# A minibinder against Streptomyces immunity protein 22

The target is immunity protein 22 of a polymorphic toxin system from Streptomyces.

Target sequence: MTGIEFLASFLRTGRLHGIGIGSTLAEVDRAFRHRFVDVVDEAGKSLRRDYGFVEFYFNPGDEWVMSGCSVELHRLASGPDMAEGWARTMGVEFPRYVAWEAVREELARVPGAPELTVADQGGFLEYRAAAAHVSVIVVDDEEEERGYHAGHGDVWSVSLWAPVQAVSSGSG

Starting binder: MVKIDFEAENQTVTFTVPNGAEIELEIEKTGEDRLNVKIYYDGHPKPDERDVTEEQLLKLLELRFGV

The two are predicted to dock like this:
Amino acid sequence: MTGIEFLASFLRTGRLHGIGIGSTLAEVDRAFRHRFVDVVDEAGKSLRRDYGFVEFYFNPGDEWVMSGCSVELHRLASGPDMAEGWARTMGVEFPRYVAWEAVREELARVPGAPELTVADQGGFLEYRAAAAHVSVIVVDDEEEERGYHAGHGDVWSVSLWAPVQAVSSGSG
Amino acid sequence: MVKIDFEAENQTVTFTVPNGAEIELEIEKTGEDRLNVKIYYDGHPKPDERDVTEEQLLKLLELRFGV
Repeated sequence: MTGIEFLASFLRTGRLHGIGIGSTLAEVDRAFRHRFVDVVDEAGKSLRRDYGFVEFYFNPGDEWVMSGCSVELHRLASGPDMAEGWARTMGVEFPRYVAWEAVREELARVPGAPELTVADQGGFLEYRAAAAHVSVIVVDDEEEERGYHAGHGDVWSVSLWAPVQAVSSGSG
Repeated sequence: MVKIDFEAENQTVTFTVPNGAEIELEIEKTGEDRLNVKIYYDGHPKPDERDVTEEQLLKLLELRFGV
């Protein structure tokens, strides 16, 4: 599986290898057999699991339940072994740079592509797949060259967020 | 080698990963065994920021950068 196919599936479904909002930590363990670091906040009210460039966020309870995740693609440009390690353990081959146009072409290849809106974020564009609750940050700076970080037209990150409840806390 | 002074109230730590990228950490002590860390990738102005313990920071650096 290519990283482009993996991201396109995430944008369509809000799921990474079947993992999405409401998945448990145990389900993530089964789906993502890769090395990680867990970070629990001081209050014990959140857990962040970091697999290097893929991160999952959890709320507490009888078990940790996923509330969001992110794919931080810009880390591939400056993390020399991340893509290779991920290909070895997860069977997903990411290029060093992920062009947004390539992801859009993959979305168009398969029926069920989400409706996308776009917003300017000052040197970035944010594309939102509202139905899947997924957002894509793309570098929008023609002077930004590819180097040890993403360049113009590359995906910086893709994130999933929980739907807003009737009363919002305002936390990001 | 990455060397962090966990007693410092504020510090900037810079290191180079094997592919040549320069990583900069801006570290602020925010409490007992609590740090705010901003990670800058080769001079790009948009950092990766989070709150961690000392042990979590060392594990994170090893995970992401092999240091």

All structures and binding outcomes here are computed predictions, not measurements.

## The binder's loops and strands

What does N19D+G20Y do where a binder loop enters the second strand?

Prediction: Binding is essentially unchanged, so the starting design remains the template, the best design so far. The binder's Asn19 rests against target Pro80 and Tyr148, with a backbone hydrogen bond to the latter. Asp19 loses these interactions, while Tyr20 lies across target residues Ala77 to Pro80 and Arg96. The loss and gain may offset each other.

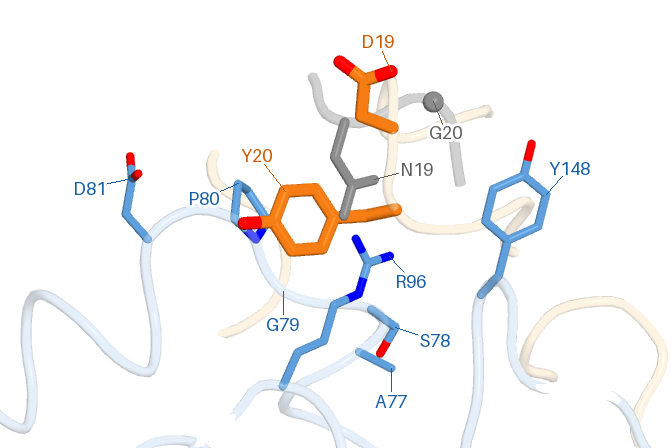
N19D+G20Y, with old side chains gray, new ones orange and target residues, including Pro80, Arg96 and Tyr148, blue. Only one of the repeated predictions is pictured each time, with dashes for its possible hydrogen bonds; the description keeps to bonds found in a majority of the models.

How does D48W fare in the fourth strand?

Prediction: Binding is greatly reduced. The binder's Asp48 forms a salt bridge with target Arg75, despite lying near target Glu55. The tryptophan variant cannot be placed reliably, perhaps because of the lost charge, the added bulk or both.

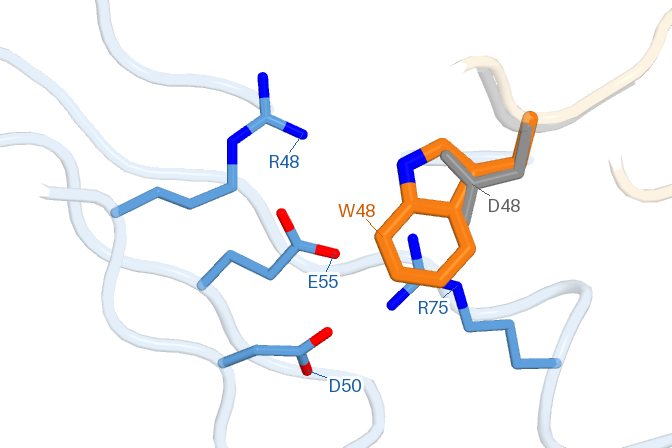
D48W laid onto the template's pose, near target Arg48, Asp50, Glu55 and Arg75.

What follows from the loop substitution D42F?

Prediction: This step reduces binding. The binder's Asp42 sits against target Tyr148, but phenylalanine yields no convincing complex. An aromatic neighbor does not guarantee ring stacking, and the loop may need a small polar residue.

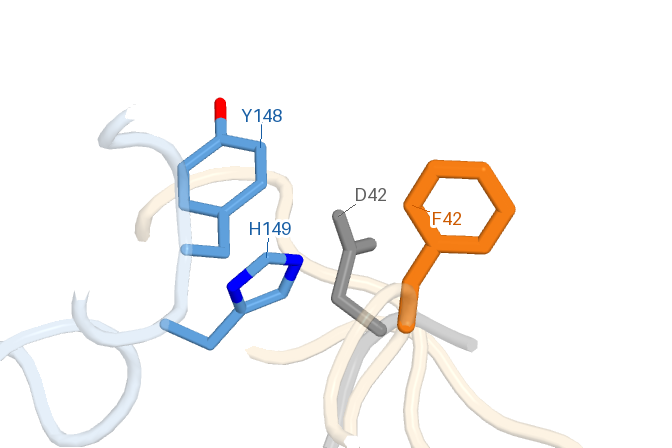
D42F superimposed on the template's pose, beside target Tyr148 and His149.

What about H44L, in the same loop?

Prediction: Binding is reduced. The binder's His44 nestles against target His149 and Trp156, whereas the leucine variant's position is uncertain. A flat ring may fit these aromatic partners better than a branched side chain.

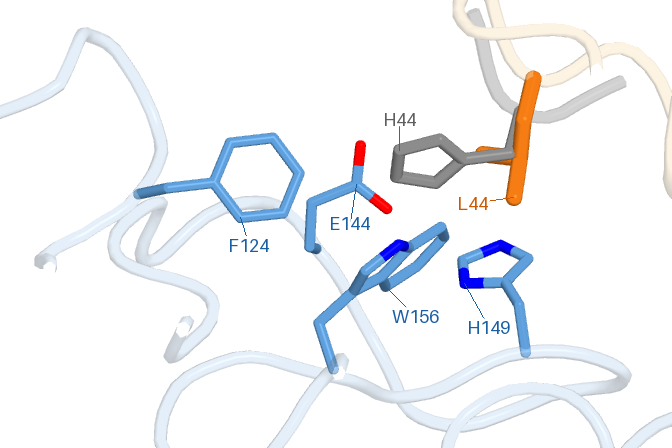
H44L with target Phe124, Glu144, His149 and Trp156.

## The helix and the first strand

How does the helix respond to L63Y?

Prediction: Tyrosine reduces binding. The binder's Leu63 fits among target Arg35, Phe36, Val37, Asp50 and Gly52. No dependable arrangement emerges for the variant, suggesting that a long, rigid ring suits this patch poorly.

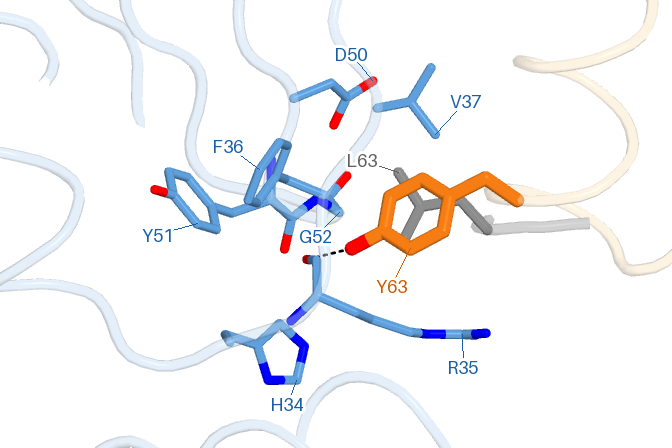
L63Y beside target Arg35, Phe36, Val37, Asp50 and Gly52.

What does Q56E do earlier in the helix?

Prediction: Binding is greatly improved, and this variant becomes the template. The binder's Glu56 keeps glutamine's contact with target Val39 and adds a hydrogen bond to the backbone of target Val40. A carboxylate is a good acceptor for a backbone NH, which may secure this end of the helix. Elsewhere, binder Leu60 reaches target Val39, while binder Asn19 leaves target Pro80.

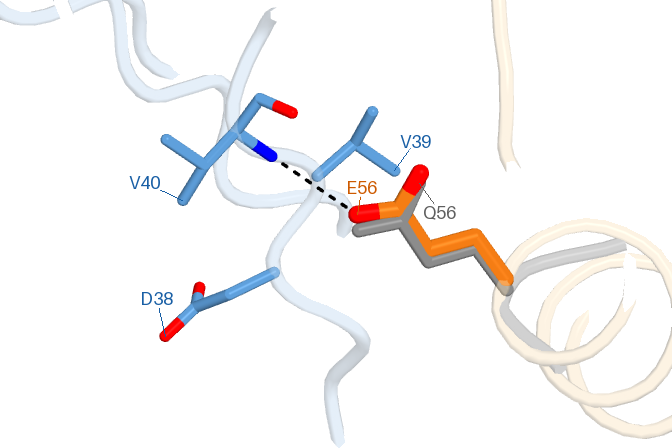
Q56E with target Asp38, Val39 and Val40.

What comes of V17T in the first strand?

Prediction: Binding is improved, and Thr17 joins the template. The binder's Val17 only grazes target Ser78 and Pro80, and the similarly sized but polar threonine grazes just Ser78. The benefit may be indirect: binder Tyr41 gains a hydrogen bond to target Arg75 and contact with Ser78, while binder Asn19 shifts its packing from target Tyr148 to Pro80.

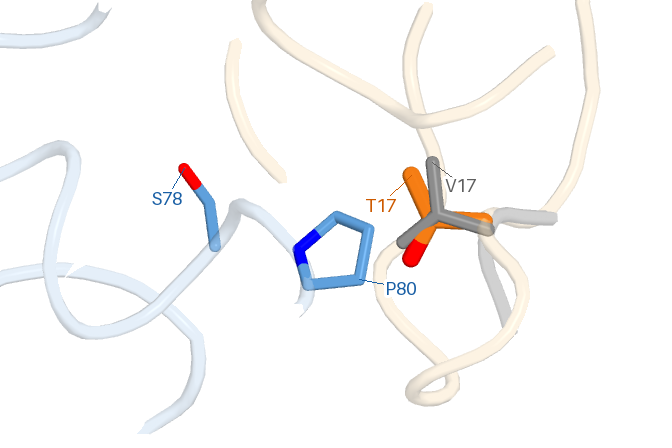
V17T near target Ser78 and Pro80.

Does L60I alter how the helix binds?

Prediction: Binding is about unchanged, and the template keeps leucine. The binder's Leu60 touches target Val37, Val39 and Asp50, whereas isoleucine, which branches closer to the backbone, retains only Val37. That narrower contact appears to be enough.

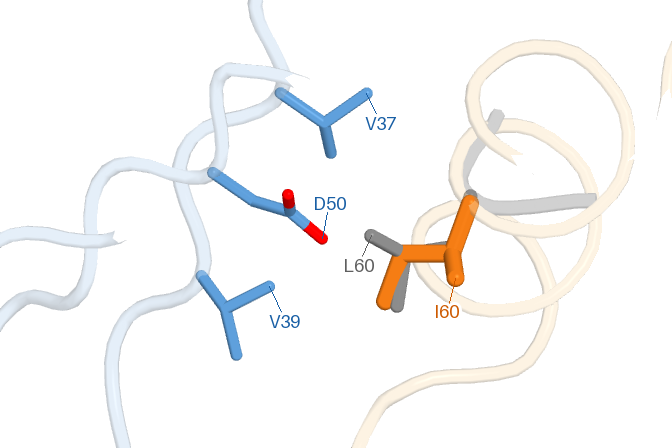
L60I facing target Val37, Val39 and Asp50.

## The target's aromatic and charged patches

What happens with Y41T+H44F, in the third strand and the following loop?

Prediction: The pair leaves binding roughly unchanged and is not kept. The binder's Tyr41 contacts target His74, Arg75 and Ser78, and the shorter threonine gives up that packing and the hydrogen bond to Arg75. Binder Lys46 also loses target Phe124 and Trp156. Binder Phe44 preserves histidine's contacts with target His149 and Trp156, consistent with a preference for a ring, though neither substitution is tested alone.

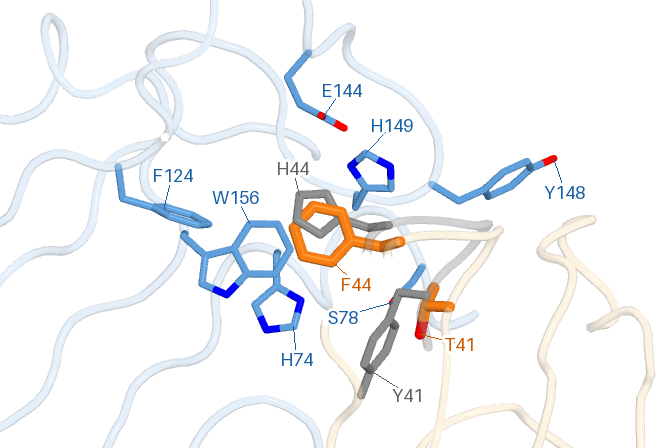
Y41T+H44F among target His74, Ser78, His149 and Trp156.

How does L63Y behave on the current template?

Prediction: Binding is sharply reduced. Here the binder's Leu63 also touches target Tyr51 and makes a backbone hydrogen bond to target Arg35. Tyrosine again leaves the complex ill defined, strengthening the inference that it is too bulky for this site.

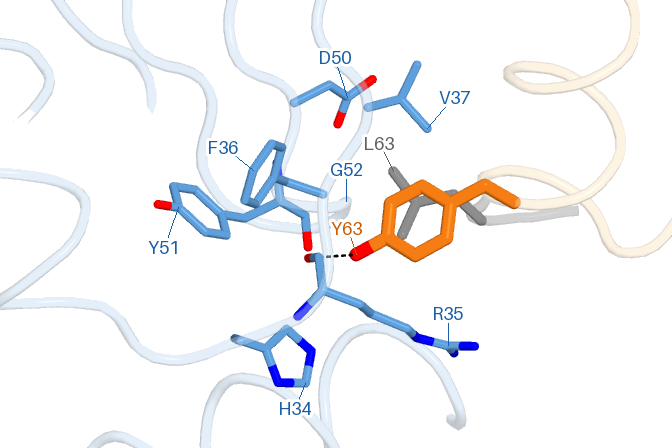
L63Y with target Arg35, Val37, Asp50, Tyr51 and Gly52.

What is the effect of R50I+R64Y, in the fourth strand and the helix?

Prediction: Together they improve binding, and both enter the template. The binder's Arg50 and Arg64 each form a salt bridge with target Glu55, and Arg64 another with target Asp50. Yet both lie near target Arg75, and Arg50 is also close to target Arg48.

Afterward, binder Ile50 merely brushes target Arg48, while binder Tyr64 hydrogen-bonds to target Arg48, Asp50 and Arg75 and rests against Gly52. Less repulsion and new hydrogen bonds may outweigh the lost salt bridges, but neither substitution can be credited separately. Binder Arg34 also gains a hydrogen bond to the target's Val40 backbone.

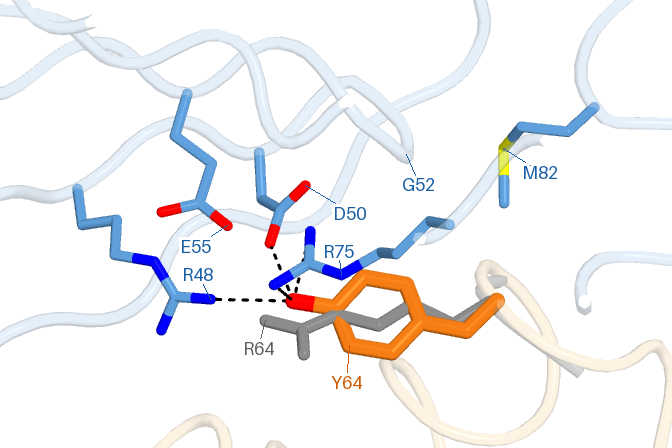
R64Y among target Arg48, Asp50, Gly52, Glu55 and Arg75.

## Along the helix and around the rim

What does a charge introduced by L60E do?

Prediction: Binding is effectively unchanged, so the template stands. Like leucine, the binder's Glu60 touches target Val37. It gains a salt bridge with target Arg48 but brings negative charge near target Asp50, so attraction and repulsion may cancel.

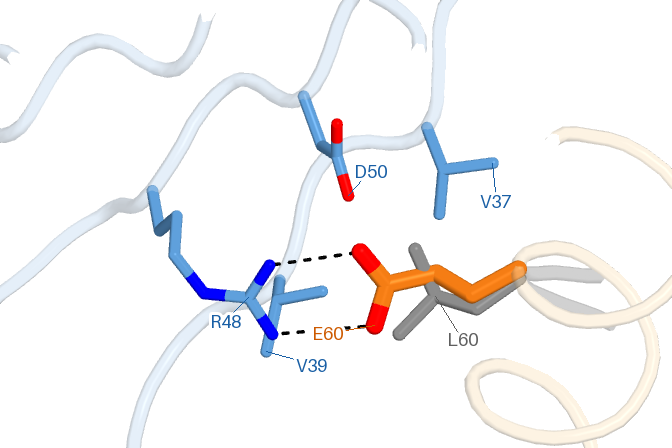
L60E near target Val37, Val39, Arg48 and Asp50.

How does E56L turn out?

Prediction: This substitution greatly reduces binding, and the variant has no reliable placement. Leucine could plausibly cover target Val39, but its side chain cannot reproduce the hydrogen bond from binder Glu56 to the target's Val40 backbone. Together with Q56E, this suggests that the bond matters.

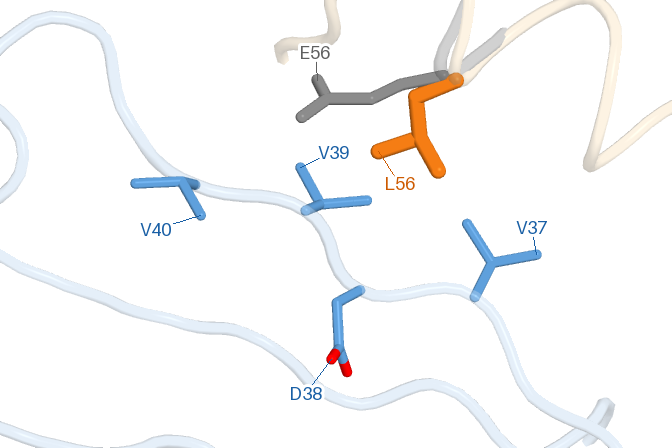
E56L overlaid on the template's pose, beside target Val37 through Val40.

What about F65K, near the helix's end?

Prediction: Binding is strongly reduced. The binder's Phe65 only skims target Ser78 and Pro80, and lysine makes no lasting target contact. Elsewhere, binder Thr17 and Asn19 gain hydrogen bonds, while Pro18, Arg34 and His44 lose interactions. These mixed changes do not explain so large a drop; phenylalanine may support the binder's own fold.

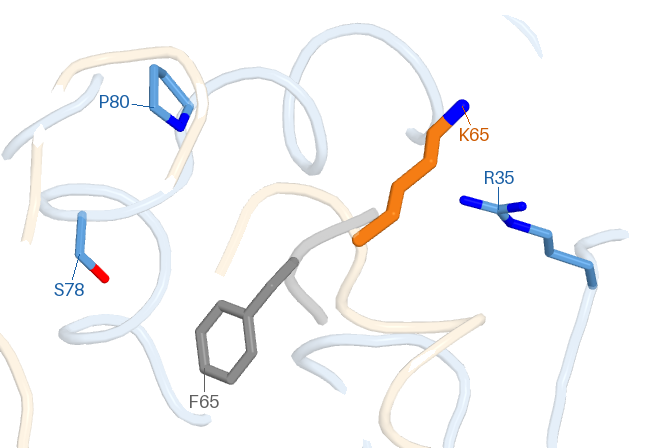
F65K with target Arg35, Ser78 and Pro80.

What results from R34H+E62Y, in the third strand and the helix?

Prediction: Binding stays nearly unchanged, and neither substitution is carried forward. The binder's His34 keeps arginine's contact with target Glu42 but lacks its hydrogen bond to target Val40. Binder Tyr62 loses glutamate's salt bridge with target Arg35 and finds no stable partner. Both lost interactions therefore seem dispensable.

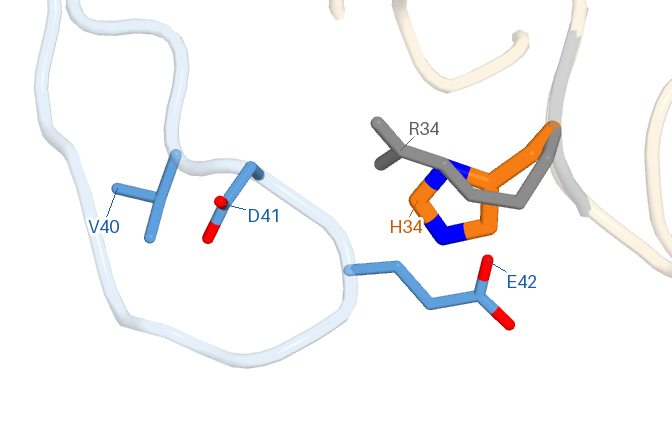
R34H beside target Val40, Asp41 and Glu42.

What does adding a methyl group through G20A do in the second strand?

Prediction: This step leaves binding practically unchanged, and glycine stays. Either binder residue makes only glancing contact with target Tyr148, so the methyl group appears to add little.

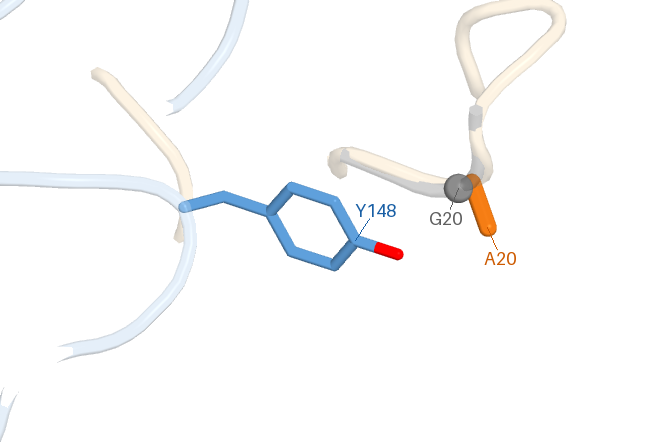
G20A near target Tyr148.

## The interface as a whole

The best design carries V17T+R50I+Q56E+R64Y, and its predicted binding is greatly improved over the start, with a confidently modelled interface.

Final binder: MVKIDFEAENQTVTFTTPNGAEIELEIEKTGEDRLNVKIYYDGHPKPDEIDVTEEELLKLLELYFGV

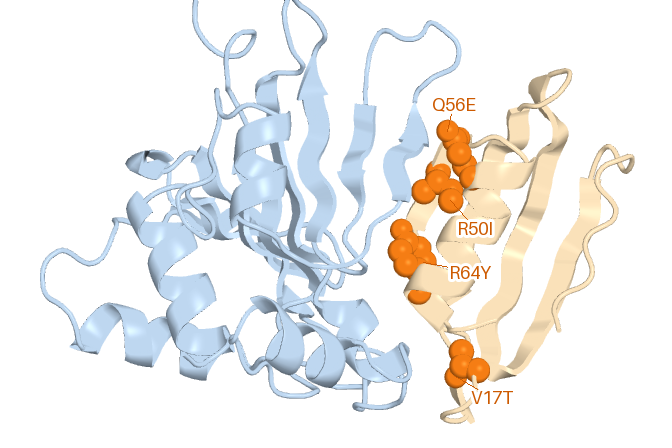
The final complex, with the target pale blue, the binder pale orange and the side chains changed from the start as orange spheres.

What does this target want from a binder?

On the binder's helix, the predictions favor glutamate at 56 to accept a hydrogen bond from the target's Val40 backbone, and leucine at 63 to fit around target Val37 and Gly52. Facing the mixed charges of target Arg48, Asp50 and Arg75, they prefer the binder's neutral Ile50 and Tyr64, as a pair, to two arginines.

On the binder's strands and loops, they favor Asp48 opposite target Arg75, a small polar Asp42, threonine at 17, and probably a ring at 44 against target His149 and Trp156. Binder positions 20 and 60 tolerate the alternatives tried.

The predictions argue against large aromatics at binder positions 42, 48 and 63, leucine at 44 or 56, and lysine in place of Phe65, even though that residue hardly meets the target.